# Substitutions in a nanobody designed against a CENP-V/GFA domain-containing protein

The target was a CENP-V/GFA domain-containing protein from Pseudoalteromonas, possibly a single domain of it.

Target sequence: MDKCVNVKCQCGKVRGVVSCGNRLFHNRVVCYCDDCQAFVGHLAQQNVLNEYGGSDVFQVSASQLTFTHGHEEIACLTVTREGVHRWFASCCNSPLGNTMNARWPLVGLLHSCIEENLDDVVGPPSGSVFCKFANAAIPVEIKGPWSHKRVVANLVLKIVLWRLLRKNTPSPFYRQGEPLVKPYCLVDKSN

Starting nanobody, numbered sequentially along the chain: QVQLQESGGGLVQPGGSLRLSCAASGLTSSIPAMGWFRQAPGKEREFVAMILWVGGRTDYADSVKGRFTISRDNGKNTVYLQMDSLKPEDTAVYYCAARVTVPPPGGVPTAEYSWGQGTQVTVSS

Here is the predicted structure of the unmutated complex.
């Protein structure tokens, strides 16, 4: 039976639901990449990051997420012009999640916008990625049990599965191949 | 309204160095990033380097990577561009640029550049 988690921005205007499915339809990792840190920092929400600069990311397919309220408050940015789409609630600058494009099924939701304790729903993060960008050495107990290679391999397999099952549609973020909200770019090299 | 003040331009021989600085004032908006563009005579303005305000991630044009270094002063709204191993093709007006978010009333946030007046850098024998 599918477990359902609730998405909510800090002020409560943006709300949604996620069908978690079985373990083939979700994943959980901590991401330390520069752009994830820049996204959260731009929103002045550094408390979302762990003390080493990591984002707790709940990964699901696009079709598993539905927004129920506050669609008009959802905004999008990119760090660089061709970068990952980074979705947030503009009403309170709450980070929501990250996507690549309309064809790619992966949505990386930040735990900060999920009401439930994900440890209880899906278990702790399996591992960590991009650890070289962390602010300091990451304790072994925080990194998670899986090696970087195992984390990446598992994610690739899930993305392939989700793409074959066409779980990129319906999408909460894209319509007809285009983002529902035009993103703005933090570092725009063209001008 | 953000105001940007550049300094440090000038004339230098090939292989020489210059350090540009840019101070931002009048901050009533968020500035997620600051950096530098340049415009040579008869050419379009091109990206040189940018530093994100939070986290300090840097990005460079391929033509300057390894030779130019962008940095910022912690606790001040000032960015620097250290330009080493200068070449004649680096000759241009260098503009400080600040990325400013613009929250329109009742609308989706956008971002735009605020520009300095520019400082001339000339690399010539």
């Amino acid at each position: 039976m599918d477990k359902c988690v609730n998405v909510k921005c800090q002020c409560g205007k943006v709300r949604g639901v996620v069908s978690c499915g079985n373990r083939l339809f979700h994943n959980r990792v901590v991401c330390y990449c520069d752009d994830c840190q820049a996204f959260v920092g731009h929103l002045a929400q550094q408390n979302v990051l762990n003390e080493y600069g990591g984002s707790d990311v709940f990964q699901v397919s696009a079709s598993q997420l539905t927004f129920t309220h506050g669609h008009e408050e959802i905004a999008c940015l990119t760090v660089t012009r061709e970068g990952v789409h980074r979705w947030f609630a503009s009403c309170c600058n709450s980070p929501l999640g990250n996507t690549m494009n309309a064809r790619w099924p992966l949505v990386g939701l930040l735990h900060s916008c999920i009401e439930e304790n994900l440890d209880d729903v899906v278990g702790p993060p399996s591992g960590s990625v991009f650890c070289k960008f962390a602010n300091a050495a990451i304790p072994v107990e925080i990194k998670g049990p899986w090696s970087h290679k195992r984390v990446v391999a598992n994610l690739v397999l899930k993305i392939v599965l989700w793409r074959l099952l066409r779980k990129n549609t319906p999408s909460p973020f894209y319509r007809q191949g285009e983002p529902l909200v035009k993103p703005y770019c933090l570092v725009d090299k063209s001008n | 309204q953000v105001q940007l003040q550049e300094s440090g331009g000038g004339l230098v021989q090939p292989g020489g160095s210059l350090r540009l600085s840019c101070a931002a004032s009048g901050l009533t908006s968020s500035i997620p990033a600051m950096g530098w563009f340049r415009q040579a005579p008869g050419k379009e303005r091109e990206f040189v380097a940018m530093i994100l305000w939070v986290g300090g991630r840097t990005d460079y044009a391929d033509s300057v990577k390894g030779r130019f270094t962008i940095s910022r002063d912690n606790g001040k709204n000032t960015v620097y561009l250290q330009m080493d191993s200068l070449k004649p093709e680096d000759t241009a007006v260098y503009y400080c640029a600040a990325r400013v978010t613009v929250p329109p009333p009742g609308g989706v946030p956008t971002a735009e550049y605020s520009w300095g007046q520019g400082t001339q850098v000339t690399v010539s024998s």

Every structure and binding outcome described here was predicted by computation, and none was measured.

## L52->Y

With L52->Y in CDR2, the nanobody was predicted to bind much more weakly than the starting design, which served as the first baseline. L52 had packed against target V187, whereas the tyrosine variant could not be placed reliably on the target. A rigid aromatic ring may have been too large for the space that leucine occupied.

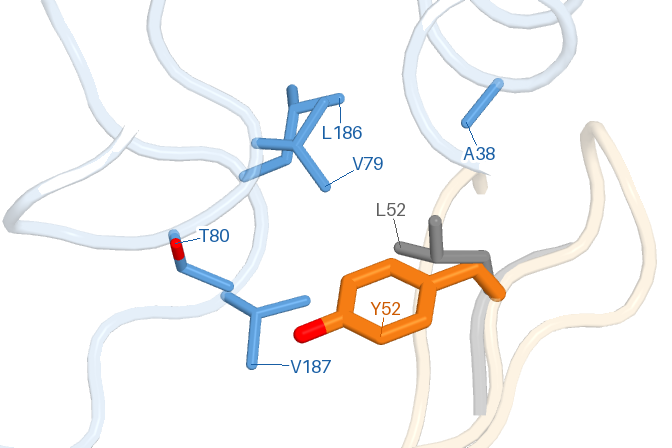
L52->Y overlaid on the baseline pose near target A38, V79 and V187, with the old side chain in gray, the new one in orange and target residues in blue. In every panel, a dashed line is a polar contact in that particular model; the discussion ignores those that don't recur across predictions.

## R99->S + A111->T + Y113->E

The CDR3 combination R99->S + A111->T + Y113->E was predicted to be strongly deleterious. In the baseline, R99 hydrogen-bonded to the backbone of target C185 and lay against L186. A111 touched target Y184, and Y113 rested on target D188 while hydrogen-bonding to its backbone.

The variant had no well-defined binding mode. Serine probably lacked the reach of arginine, and glutamate may have been repelled by target D188, but the individual effects could not be separated.

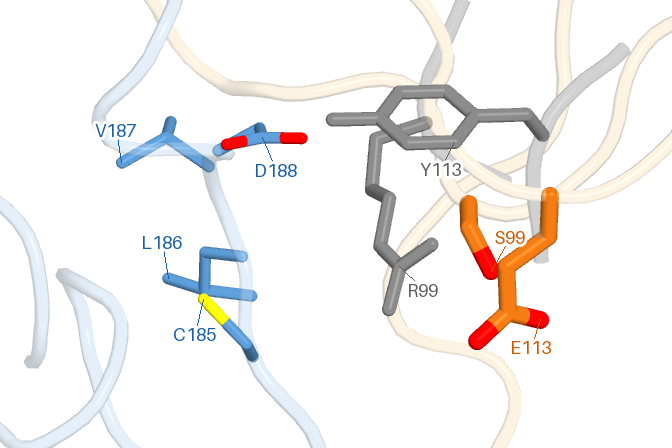
R99->S and Y113->E beside target C185, L186, V187 and D188.

## T101->V

Predicted affinity increased sharply with T101->V in CDR3. Both residues packed against target Y184. Valine has nearly the shape of threonine but carries a methyl group in place of the hydroxyl, which probably suited the aromatic neighbor better and avoided burying a polar group.

Elsewhere, binder R57 gained a salt bridge with target D34, and binder P109 lost contact with target S90. This variant became the baseline.

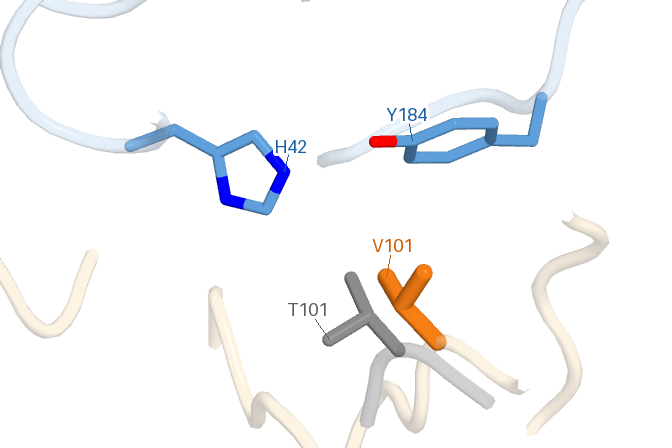
T101->V with target H42 and Y184.

## P109->I

P109->I in CDR3 was predicted to be neutral. Proline had contacted target A75 and Y184, while isoleucine kept Y184 and exchanged A75 for F88. The neighboring binder residue, V108, lost its contact with target V181. The nonpolar contacts gained and lost may have roughly balanced, and proline was retained.

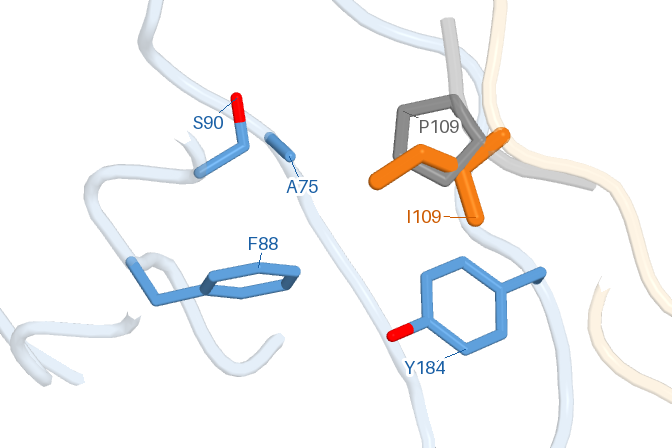
P109->I among target A75, F88, S90 and Y184.

## P103->K

The variant carrying P103->K in CDR3 was predicted to bind better. P103 had made no consistent contact with the target, whereas lysine packed against target S90. Its long, flexible side chain plausibly extended the interface to a loop that proline could not reach, although removing proline may also have relaxed CDR3. K103 joined V101 in the baseline.

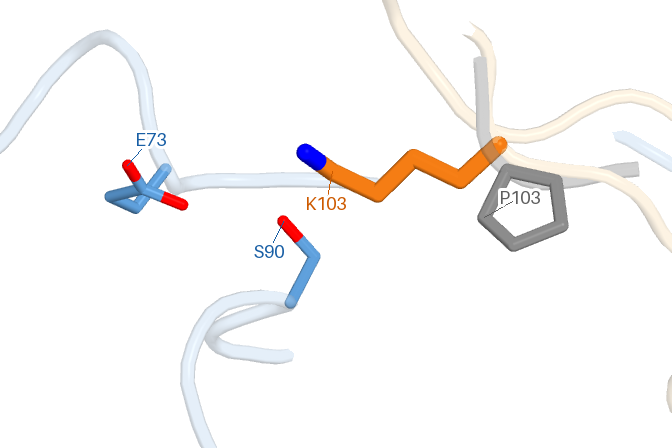
P103->K near target E73 and S90.

## S30->R + R99->G + K103->Q

Predicted affinity fell steeply with S30->R + R99->G + K103->Q. In CDR1, R30 hydrogen-bonded to the backbone of target H42, a residue that serine had only grazed. G99, however, kept none of the arginine's interactions with the target: the C185 backbone hydrogen bond, the packing on L186 and a salt bridge with D188 present in this baseline.

Q103 made only marginal contact with target S90. Binder P109 gained contact with target F88, and binder R57 no longer packed against target D34. Removal of R99 was the likeliest cause of the decline, though this variant did not isolate it.

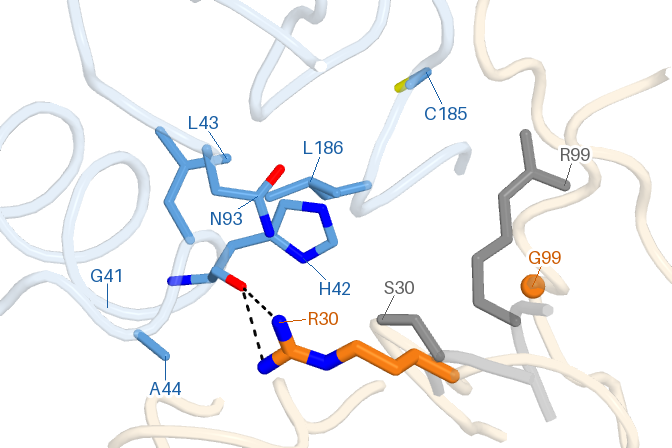
R99->G and S30->R with target H42, C185 and L186.

## P109->I with K103 present

Tested on the baseline that now contained K103, P109->I again left predicted affinity essentially unchanged. Isoleucine contacted target F88 and Y184 in place of A75 and Y184, and binder V108 again lost target V181. The patch appeared to accept either nonpolar residue, and the baseline kept proline.

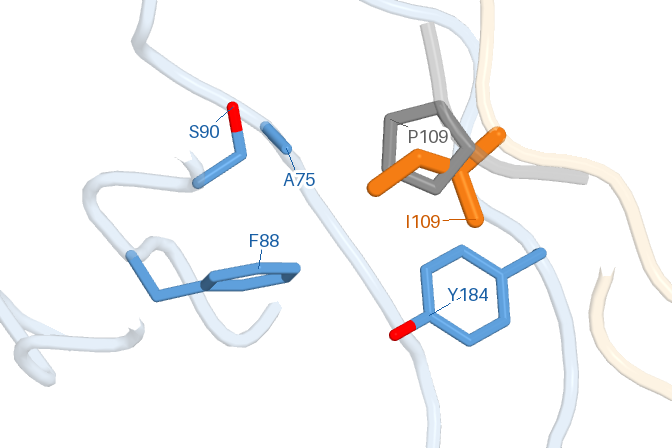
P109->I in the K103 background, with target A75, F88, S90 and Y184.

## W53->T + P109->I + Y113->N

With W53->T + P109->I + Y113->N, the nanobody was predicted to bind more tightly. Neither tryptophan nor threonine at CDR2 position 53 contacted the target consistently, and I109 packed against target F88 and Y184 as before. N113 gave up the tyrosine's packing on target D188 but preserved the hydrogen bond to its backbone.

Binder R57 and K103 gained hydrogen bonds to the backbones of target D34 and S90, respectively, and framework residue W115 came to rest against target N191. Binder L52 largely withdrew from target V187, and binder V108 lost target V181.

These scattered changes suggested a small adjustment of the whole interface. Because P109->I alone had been neutral, the gain probably involved one or both of the other substitutions. All three were carried forward.

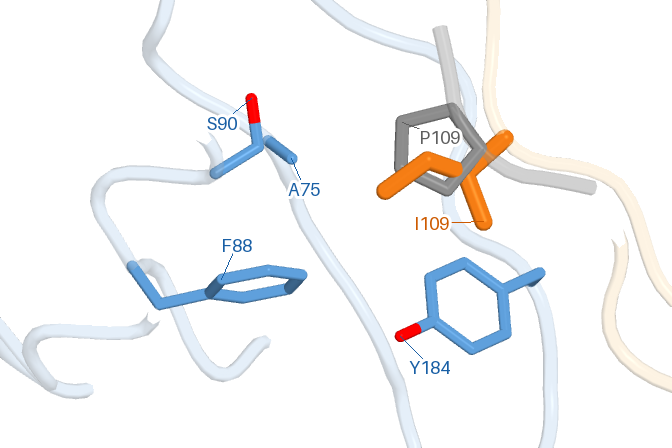
P109->I in the triple variant, beside target A75, F88, S90 and Y184.

## R57->S

R57->S in CDR2 was predicted to bind worse. Arginine had formed salt bridges with target D34 and D35, packed against D34 and hydrogen-bonded to its backbone. Serine, short and uncharged, made no persistent contact. This acidic helical patch appeared to favor a long, positively charged partner, and R57 was kept.

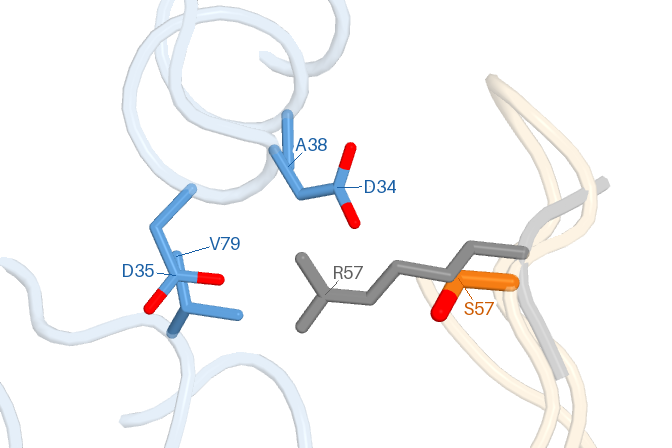
R57->S facing target D34, D35, A38 and V79.

## N113->G

N113->G caused a large decrease in predicted affinity. Asparagine had hydrogen-bonded to the backbone of target D188, as tyrosine had before it, but the glycine variant yielded no dependable model of the complex. Removing the side chain may have undermined that bond or made the end of CDR3 too flexible.

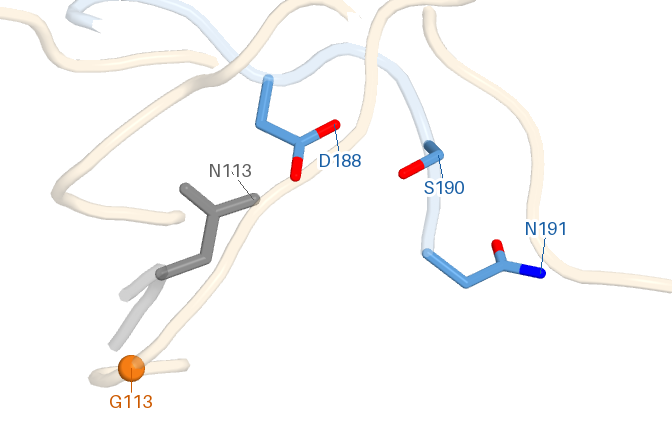
N113->G overlaid on the baseline pose near target D188, S190 and N191.

## R99->W

The R99->W variant was predicted to bind far more weakly. Tryptophan packed against target V187 and hydrogen-bonded to the D188 backbone, replacing the arginine's interactions with C185 and L186 and its salt bridge with D188.

Binder F37, L52 and V54 picked up contacts with target N191, V79 and Q37, respectively. Meanwhile, binder P32 lost target H42, and binder R57 lost both its salt bridge and its hydrogen bond to target D34. The bulky, neutral ring seemed to shift the nanobody into an arrangement whose new contacts did not compensate for the lost polar ones.

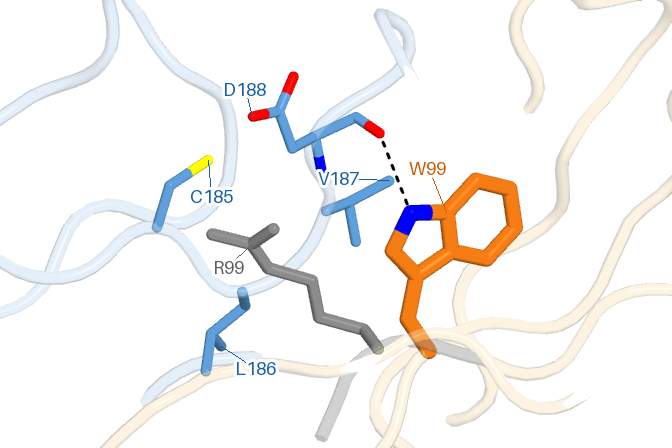
R99->W alongside target C185, L186, V187 and D188.

## S30->Y + P32->L + I109->Q

A strongly deleterious effect was predicted for S30->Y + P32->L + I109->Q. In the baseline, S30 only brushed target H42, P32 packed against target H42 and L186, and I109 lay against target F88 and Y184.

The position of the variant on the target was uncertain. Larger residues may have crowded or reshaped CDR1, and polar glutamine may have suited the aromatic patch poorly, but no single substitution could be held responsible.

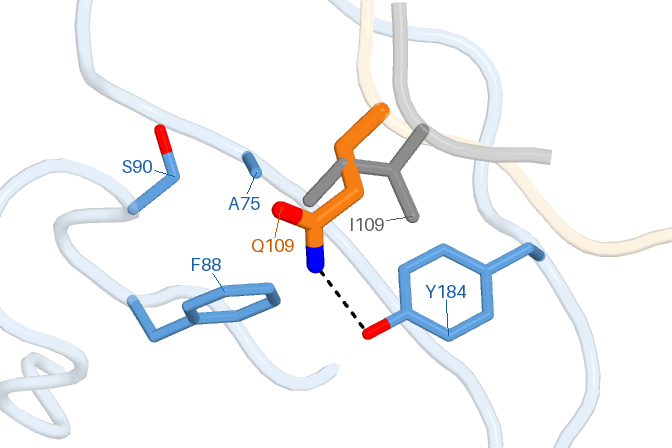
I109->Q with target A75, F88, S90 and Y184.

## L52->F + V101->K + N113->G

L52->F + V101->K + N113->G was predicted to bind much worse. L52 had been in light contact with target A38 and V187, V101 had packed against target Y184, and N113 had bonded to the backbone of target D188. No convincing complex emerged for the variant.

N113->G had already been highly unfavorable alone and could account for the result. The aromatic ring at 52 and the charge at 101 were plausible further liabilities, but their contributions remained unknown.

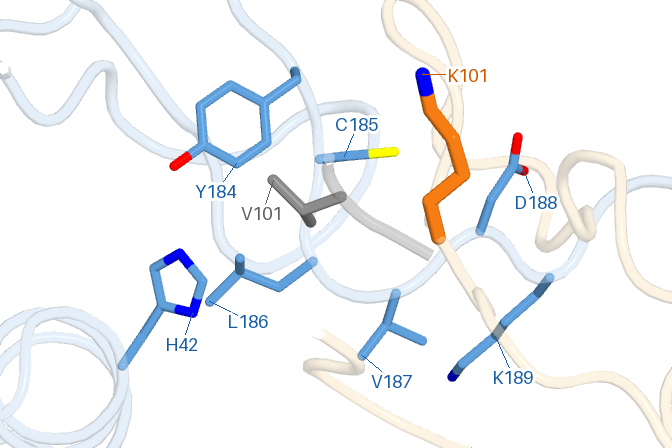
V101->K overlaid on the baseline pose, with target H42 and Y184 through K189.

## R99->D

Predicted affinity dropped markedly with R99->D, and the variant had no reliable bound orientation. Aspartate was probably too short to reproduce the arginine's contacts with target C185 and L186, and it would put a negative charge near the former salt bridge partner, target D188. Together with the serine, glycine and tryptophan variants, this suggested a need for both reach and positive charge.

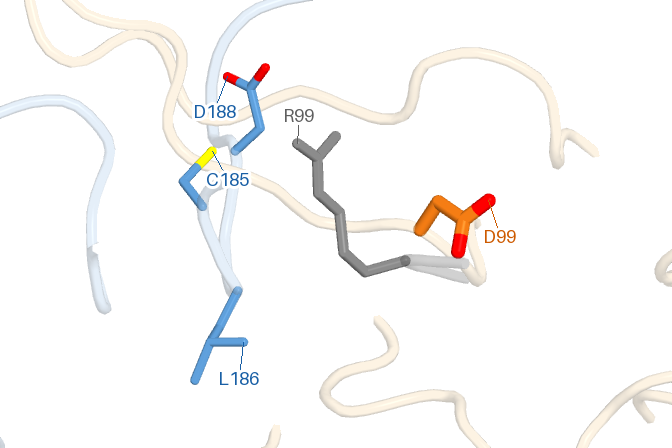
R99->D overlaid on the baseline pose near target C185, L186 and D188.

## V101->W

V101->W was predicted to be highly deleterious. Valine had fitted against target Y184, whereas the tryptophan variant could not be positioned with confidence. Given the earlier gain from replacing threonine with valine, the site appeared to favor nonpolar character only within a tight size limit.

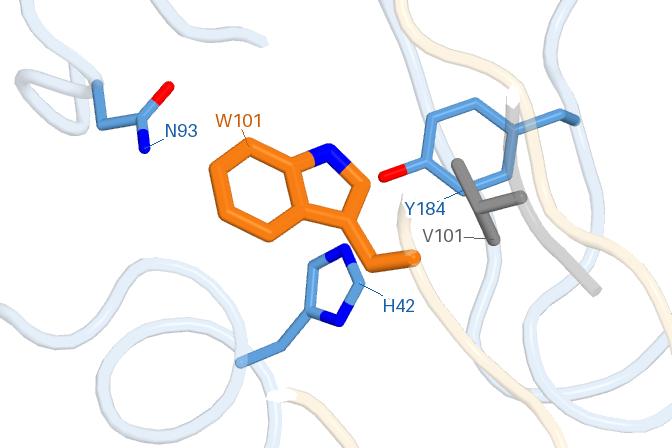
V101->W near target H42, N93 and Y184.

## N113->R

With N113->R, the nanobody was predicted to bind more weakly. Arginine retained the hydrogen bond to the backbone of target D188, added a salt bridge with that residue and bonded to the backbone of target S190. However, binder R57 lost its hydrogen bond to target D34, and binder W115 lost contact with target N191.

The local gains may have come at the expense of the fit elsewhere, although the contacts did not fully explain the decrease. N113 was retained.

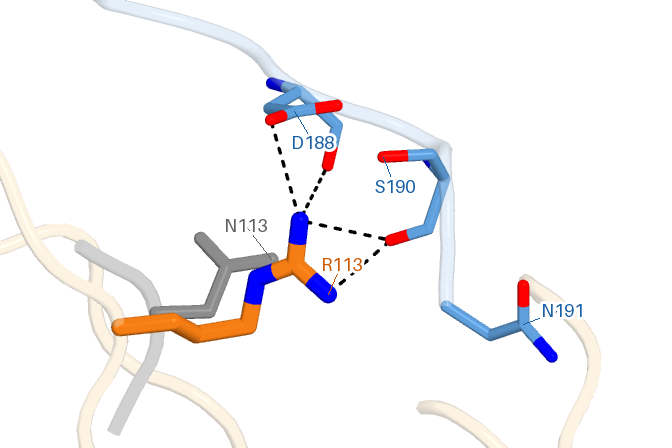
N113->R beside target D188, S190 and N191.

## Final design

The best design carried W53->T + T101->V + P103->K + P109->I + Y113->N. It was predicted to bind far more tightly than the starting nanobody, and its interface was modelled with confidence.

Final sequence: QVQLQESGGGLVQPGGSLRLSCAASGLTSSIPAMGWFRQAPGKEREFVAMILTVGGRTDYADSVKGRFTISRDNGKNTVYLQMDSLKPEDTAVYYCAARVVVKPPGGVITAENSWGQGTQVTVSS

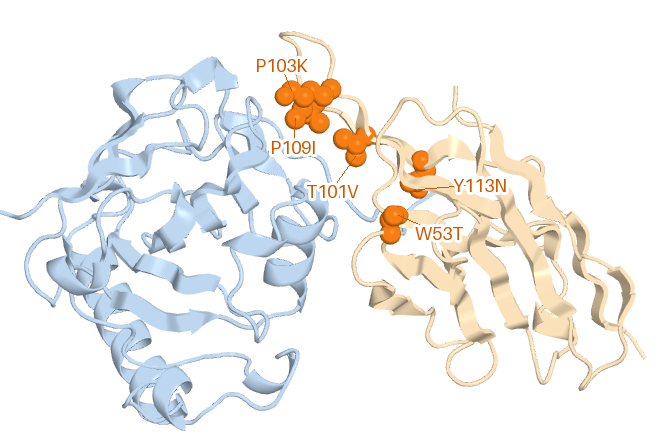
The final complex, with the target in pale blue, the nanobody in pale orange and side chains differing from the start as orange spheres.

## What the predictions favored against this target

The modelled interface centered on the target loop from Y184 to N191. The predictions favored arginine at binder position 99, reaching target C185, L186 and D188, and a compact nonpolar residue at 101 against target Y184. At 113, they favored asparagine hydrogen-bonded to the target D188 backbone, although its advantage over tyrosine was never isolated.

Around this core, arginine was preferred at binder position 57 for target D34 and D35, and lysine at 103 for target S90. Proline and isoleucine served about equally at 109, beside target Y184. Binder M50 against target V187, and F37, F47 and D59 around target K189, also contributed contacts but were not varied.

The predictions argued against replacing R99 or R57, placing bulky aromatic residues at binder positions 52 or 101, and using glycine or arginine at 113. Added local contacts did not guarantee higher predicted affinity when the rest of the interface was disturbed.